Side-chain recognition between a minibinder and a bacterial DUF433 domain-containing protein

The starting design was a 69-residue minibinder with three helices, the second of which lay against a bacterial DUF433 domain-containing protein. Nothing was tested at the bench: all structures and effects on binding were computed.

Target: MSTVEPIEVIHPHVERRSGIQGGRPVIKGTRFPVSSIVQNHRRGLSVDEILREFPHLQPAQVYDALSYYYDHREQIDREIEKLTDLERVAQNHPPTLQPTDDTCQGLPR

Starting design: SPRRLLERLLDVIVRLLRRAEDYDDVYEETSIQSNMLLRGLVSRRMVRVFRRRIRALVERFKRRRRARQ

Modelled complex:
Amino acid sequence: MSTVEPIEVIHPHVERRSGIQGGRPVIKGTRFPVSSIVQNHRRGLSVDEILREFPHLQPAQVYDALSYYYDHREQIDREIEKLTDLERVAQNHPPTLQPTDDTCQGLPR
Amino acid sequence: SPRRLLERLLDVIVRLLRRAEDYDDVYEETSIQSNMLLRGLVSRRMVRVFRRRIRALVERFKRRRRARQ
């Protein structure tokens, strides 16, 4: 049973913490960015599909992150714009510059 | 090919780690993005192997940073 009174209870599953994700909004108690929930949802994943892909998340957390997004749309959109590097790599597969034991070792064929 | 994609993703992740202030932030974000990008392209087992590889990279960078301090 909730004991919270409705004065300023907005987005109870979202927080910002110094030293976590550069202060970006995350799921409370985690390093999981709100922007990551938004990205998956934009790609067509339902909330149920997001929960299946990230089983440590709870429905309330995912819905709260989406609610937070609609209250902070411009901020989250800018965060997403800055995080396109991996997606570009997935669409472009040039040879790597120089292999190291950090990059290619241990990958199966 | 899936092999070349995985290699390219690791290259990008290494570059992000070289510039990172917080390695755990990079681990979390790149692990989530890799899961999203690899969905349907490789088996779930392969995604788990890849995420373990990212974890190993992160721990290596953490060790290197401590040795320099």

From the binder's second helix, D25 paired with target R31, I32 nestled against target F32, S36 and F54, and L37 covered target L86, E87 and A90. Binder R39, in the following loop, reached target E53, while L9 and V12 of the first helix rested on target L86 and V89. Each mutant was built from the best design so far and compared with it. Edits always refer to the binder.

1. The first mutant combined I32L, at the contact with target F32, S36 and F54, with R39H, at the salt bridge to target E53. Predicted affinity fell sharply, and no reliable pose emerged. Histidine is shorter than arginine and mostly uncharged, and leucine branches differently from isoleucine, so either edit could have spoiled the fit.

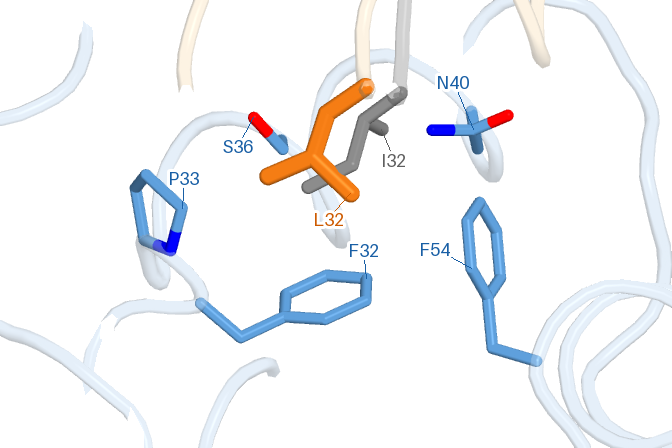
I32L near target F32, S36 and F54, with the old side chain gray, the new one orange and target residues blue. Throughout, dashed lines are the polar contacts of just the one model drawn; the text follows the consensus of the predictions, so the two can differ.

2. L5N and L10H replaced first-helix leucines that had touched target A90 and H93, and target L107, respectively. The modelled interface deteriorated. The binder shifted, N5 only grazed target H93, and H10 found no lasting partner. A new hydrogen bond from binder Q33 to target Q39 apparently did not make up for the lost nonpolar contact.

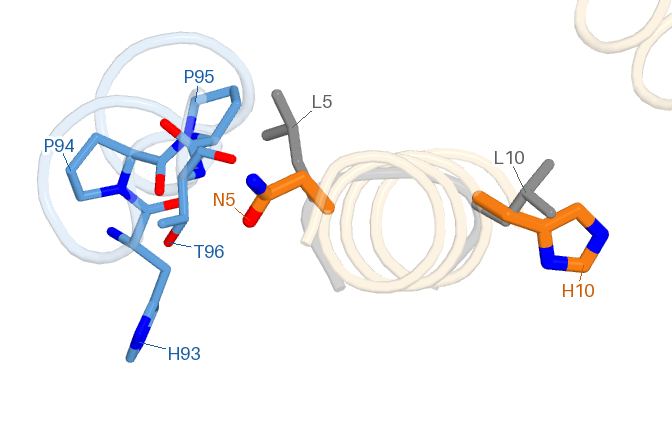
L5N and L10H with target H93 through T96, the old binder superimposed on the new pose.

3. E28F altered a second-helix residue lying against target R31, and R39A removed the arginine paired with target E53. This mutant was expected to be a much weaker binder and could not be placed with confidence. Both edits removed a charge beside an opposite one on the target, a plausible cost.

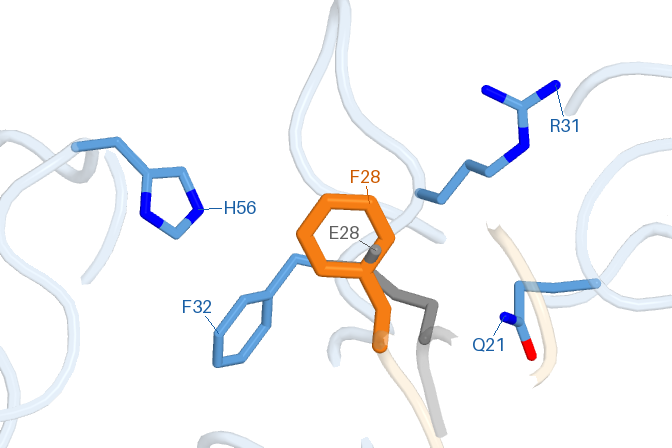
E28F among target Q21, R31, F32 and H56.

4. L10E changed the leucine touching target L107, and L37F the one covering target L86, E87 and A90. The pair came out far behind in the prediction. F37 kept the same neighbors, but E10 had none. The pose moved: binder Q33 gained a hydrogen bond to target Q39, while binder N35 left target F54 and binder R44 left target E53. The bulkier ring or the new charge may have displaced the helices.

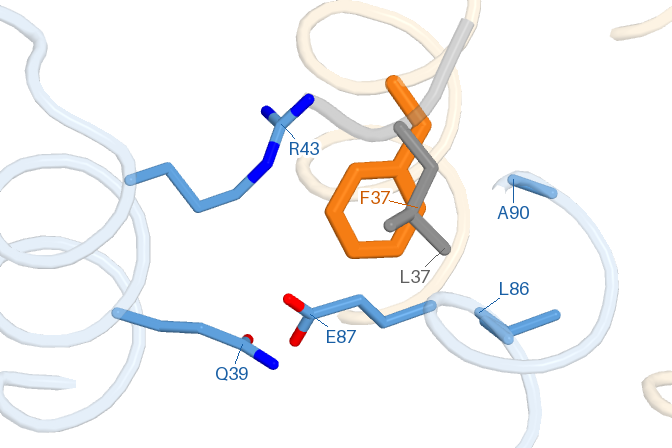
L37F beside target L86, E87 and A90.

5. R39H and R44E, the latter in the third helix, replaced arginines that both formed salt bridges with target E53. The modelled interface deteriorated severely. In a shifted pose, H39 still hydrogen-bonded to that glutamate, while E44 made no stable contact. A hydrogen bond was probably a poor substitute for positive charge at this acidic patch.

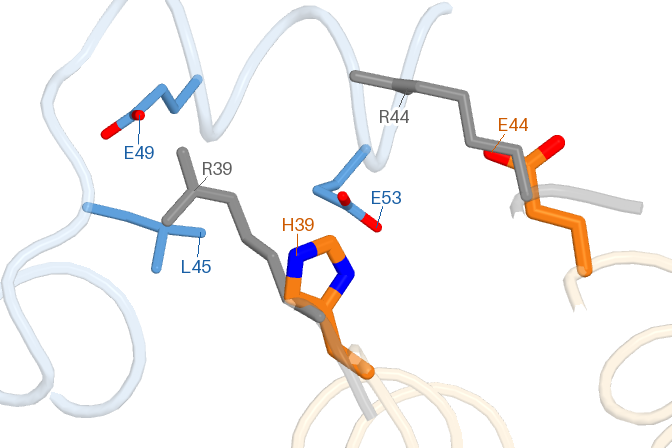
R39H and R44E near target L45, E49 and E53.

6. R39W put tryptophan in place of the arginine facing target E53, while R53M changed a third-helix residue with no regular target contact. Predicted affinity dropped steeply, leaving no dependable pose. Loss of the salt bridge was the likelier cause, although an indirect effect of R53M could not be excluded.

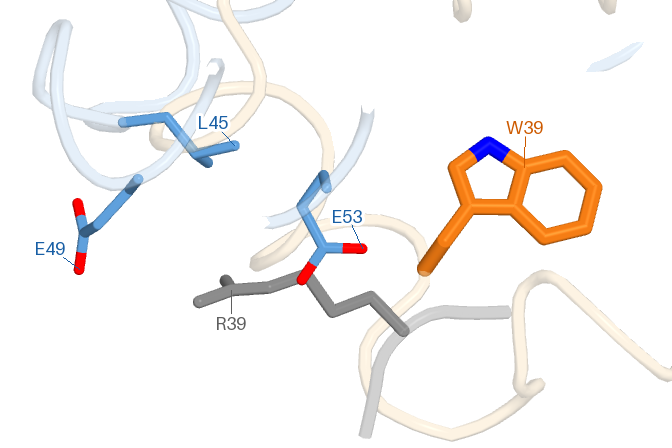
R39W near target L45, E49 and E53, the mutant superimposed on the earlier design's pose.

7. D25Y replaced the aspartate that hydrogen-bonded to target Q21 and paired with target R31; V49E changed a third-helix residue without a steady partner. The mutant came out behind in the prediction. Y25 lay instead against target R24, V26 and P33 and hydrogen-bonded to target S35. As the pose shifted, binder D24 took over from binder D22 in pairing with target R31, and binder N35 lost its bond to target E53. The small acid seemed better suited to this polar site than an aromatic ring.

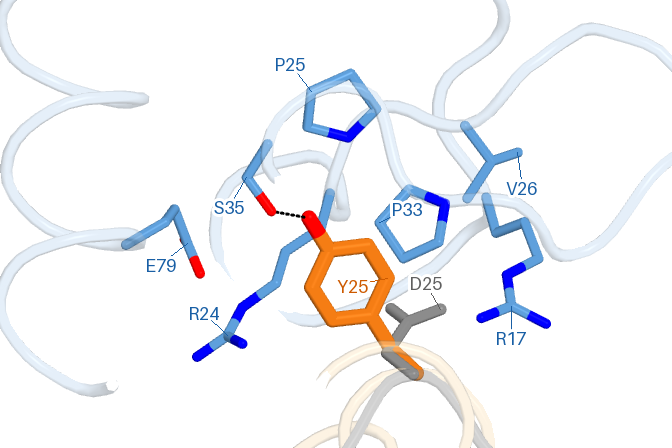
D25Y with target R24, V26, P33 and S35, the old binder superimposed on the new pose.

8. E29V removed a glutamate that paired with target R24 and touched target L83, and M36R replaced a methionine lying along target Q39, N40 and R43. A far weaker binder was predicted, with no trustworthy pose. The new arginine may have been repelled by target R43, and valine, which is poorly suited to helices, may have added to the cost.

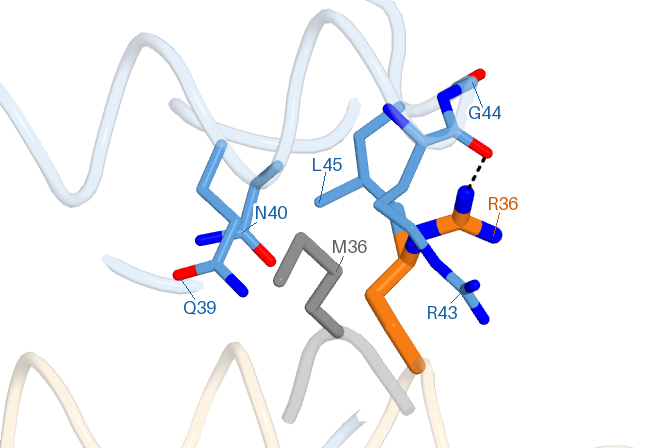
M36R beside target Q39, N40 and R43.

9. L10V shortened the side chain touching target L107, and R15K changed a first-helix residue with no persistent contact. Predicted affinity fell. Neither new residue engaged the target steadily. Like histidine and glutamate before it, valine failed to keep the contact at position 10, suggesting that both leucine's reach and its nonpolar character mattered.

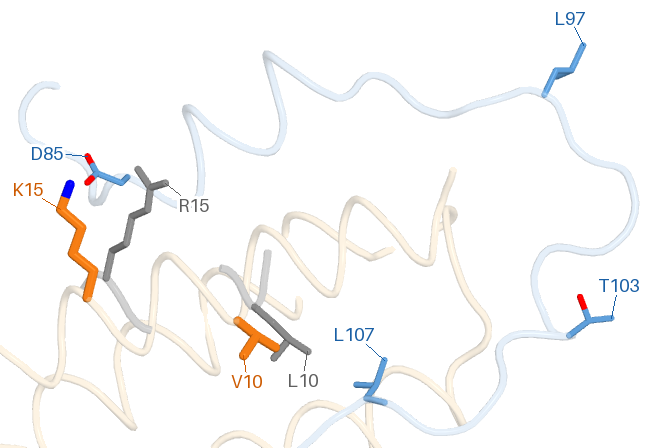
L10V and R15K with target D85, L97, T103 and L107.

10. L6A trimmed a leucine that just brushed target L107, and Q33I replaced a glutamine resting on target L86. The mutant finished far behind in the prediction, and its placement was uncertain. Isoleucine cannot hydrogen-bond as glutamine can, and alanine might have loosened the binder's own packing, but the contacts did not settle the cause.

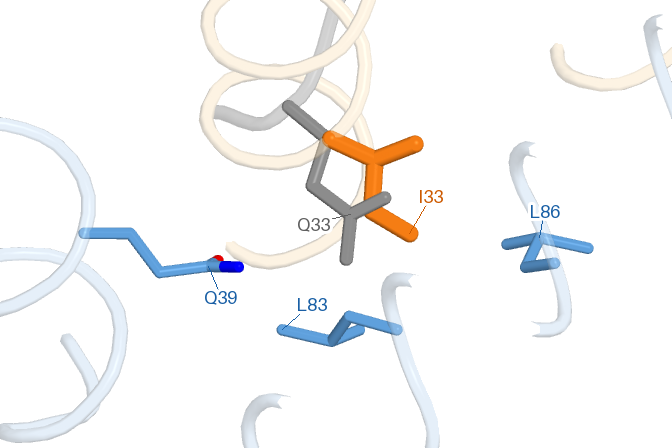
Q33I near target Q39, L83 and L86.

11. D24E lengthened an acid lying against target R31, and E29N replaced the glutamate that met target R24 and L83. The modelled interface improved, and this mutant became the best design so far. E24 stayed against target R31, while N29 exchanged its old contacts for a hydrogen bond to target Q21. The short amide may have suited that loop better, though the two edits were never separated.

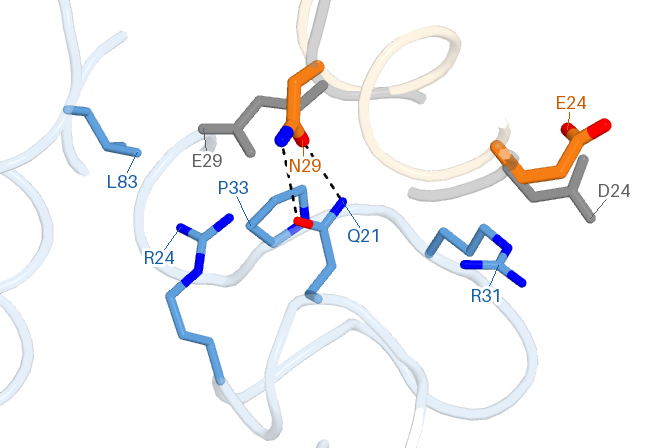
E29N and D24E among target Q21, R24, R31 and L83.

12. R44E and M46L changed third-helix residues that now only skimmed the target, the arginine at R52 and E53 and the methionine at P108 and R109. This mutant was expected to be a weaker binder. Neither replacement held a contact. As in mutant 5, a glutamate near target E53 may have been repelled.

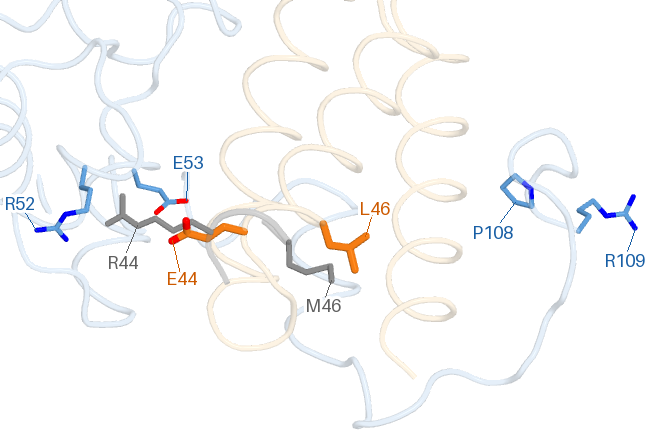
R44E and M46L with target R52, E53, P108 and R109.

13. L16E replaced a first-helix leucine in slight contact with target L86, and N35S shortened an asparagine that hydrogen-bonded to target E53 and leaned on target F54. Predicted affinity rose, so both edits were carried forward alongside D24E and E29N. E16 lightly touched target D85, and S35 kept the contact with target F54 but lost the hydrogen bond. These contacts did not explain the gain.

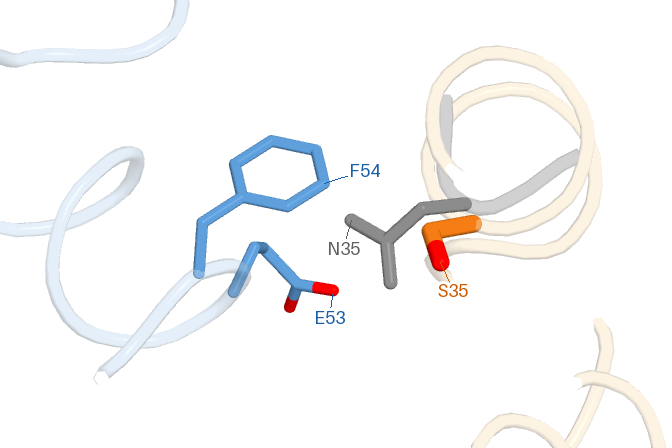
N35S beside target E53 and F54, the old binder superimposed on the new pose.

14. R3V changed a first-helix arginine now lying against target C104, and M36H the methionine along target N40 and R43. The modelled interface deteriorated. V3 lost contact, and H36 retained only target R43. In the shifted pose, binder Q33 bonded to the backbone of target T84 and L86 and binder V12 moved from target D85 to A90, but binder L5 and L9 slipped off target H93 and V89. The shorter side chains probably covered less of the target.

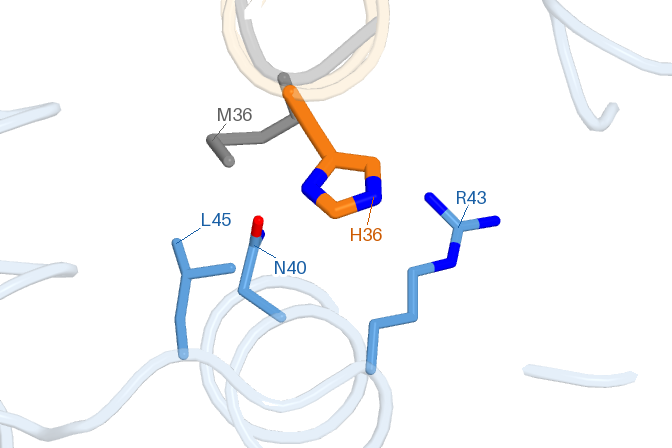
M36H with target N40, R43 and L45, the old binder superimposed on the new pose.

15. Y27F removed a hydroxyl from a second-helix residue with no sustained contact, and L37I reshaped the leucine on target L86 and A90. Predicted affinity was essentially unchanged, and the edits were not kept. F27 stayed clear of the target, while I37 touched target L86 and E87. The first helix moved, losing contacts with target H93, V89 and D85 but bringing binder R8 onto target A90. An aliphatic side chain of the same size seemed tolerable at position 37.

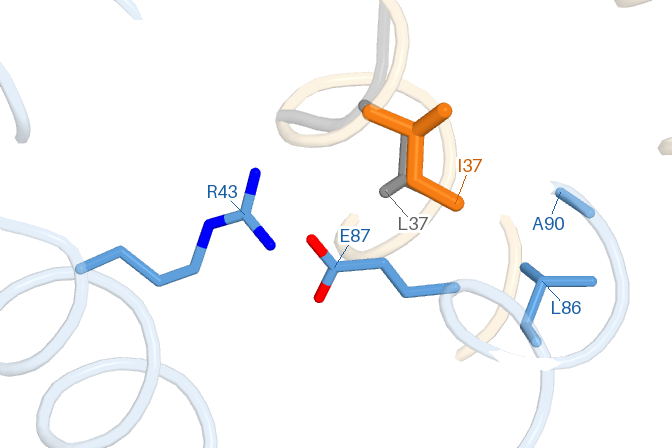
L37I near target L86, E87 and A90, the old binder superimposed on the new pose.

16. I32F enlarged the residue set against target F32, S36 and F54, and V42W enlarged a loop residue that grazed target P108. A much weaker binder was expected, and no convincing pose was found. Either ring could have crowded the interface. Together with mutant 1, this hinted that position 32 needed isoleucine's particular shape.

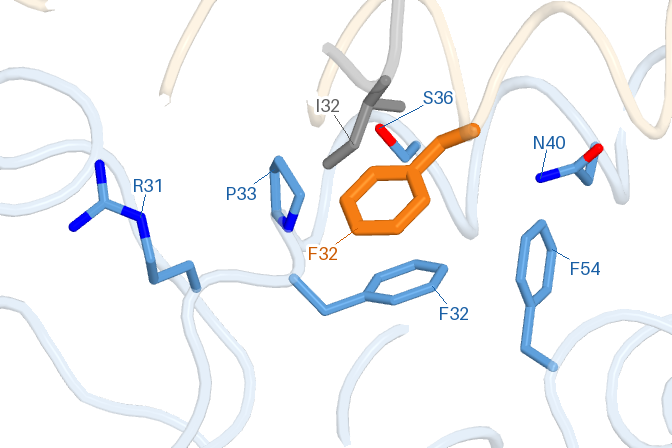
I32F among target F32, P33, S36 and F54.

17. E28I replaced the glutamate lying on target R31 and F32, and M36H again replaced the methionine along target N40 and R43. The mutant came out behind in the prediction. I28 kept both neighbors but had no charge to complement the arginine. H36 hydrogen-bonded to target R43 yet again left target N40, suggesting that methionine's flexible length fitted better.

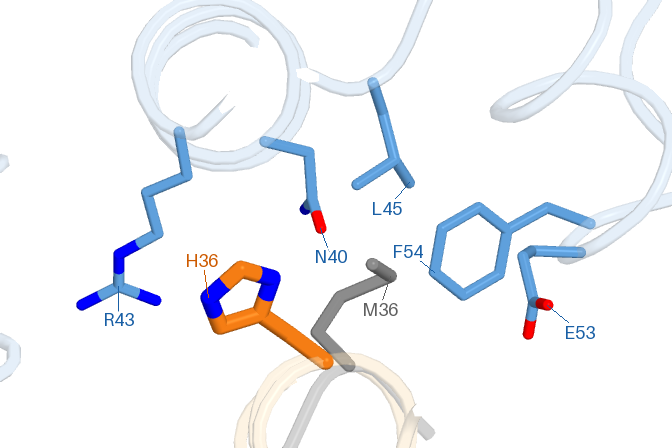
M36H beside target N40, R43 and L45.

The best design overall was mutant 13, carrying L16E, D24E, E29N and N35S. It was expected to be a stronger binder than the starting design, and its interface was modelled with confidence.

Final design: SPRRLLERLLDVIVRELRRAEDYEDVYENTSIQSSMLLRGLVSRRMVRVFRRRIRALVERFKRRRRARQ

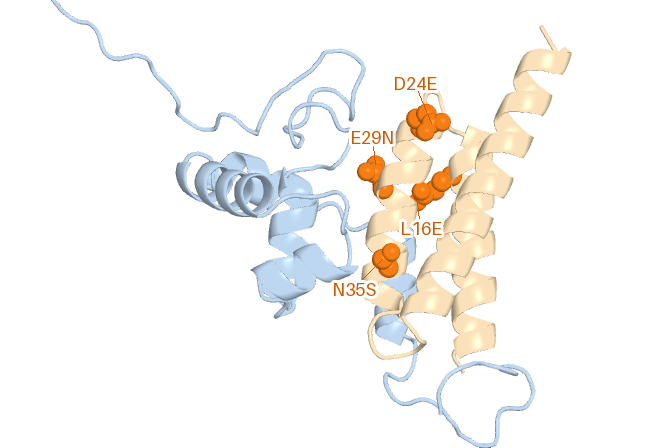
The final complex, with the target pale blue, the binder pale orange and side chains that differ from the start as orange spheres.

Because edits came in pairs, preferences at single positions remained inferences. The predictions favored acids at binder positions 22, 24, 25 and 28 around target R31, with asparagine at 29 reaching target Q21. They favored arginine at binder 39, which finally paired with target E49 and E53; every mutant lacking it fell far behind. Between these charged patches, they favored binder I32 and a small S35 against target F54, and a flexible M36 along target N40 and R43. Around target L86, they favored aliphatic binder residues at 9, 12 and 37, with glutamine at 33 bonding to target T84. Keeping leucine at binder 5 and 10 also appeared preferable. The predictions argued against aromatic rings at binder 25, 32 and 37, histidine or arginine at 36, and an acid at 44 near target E53.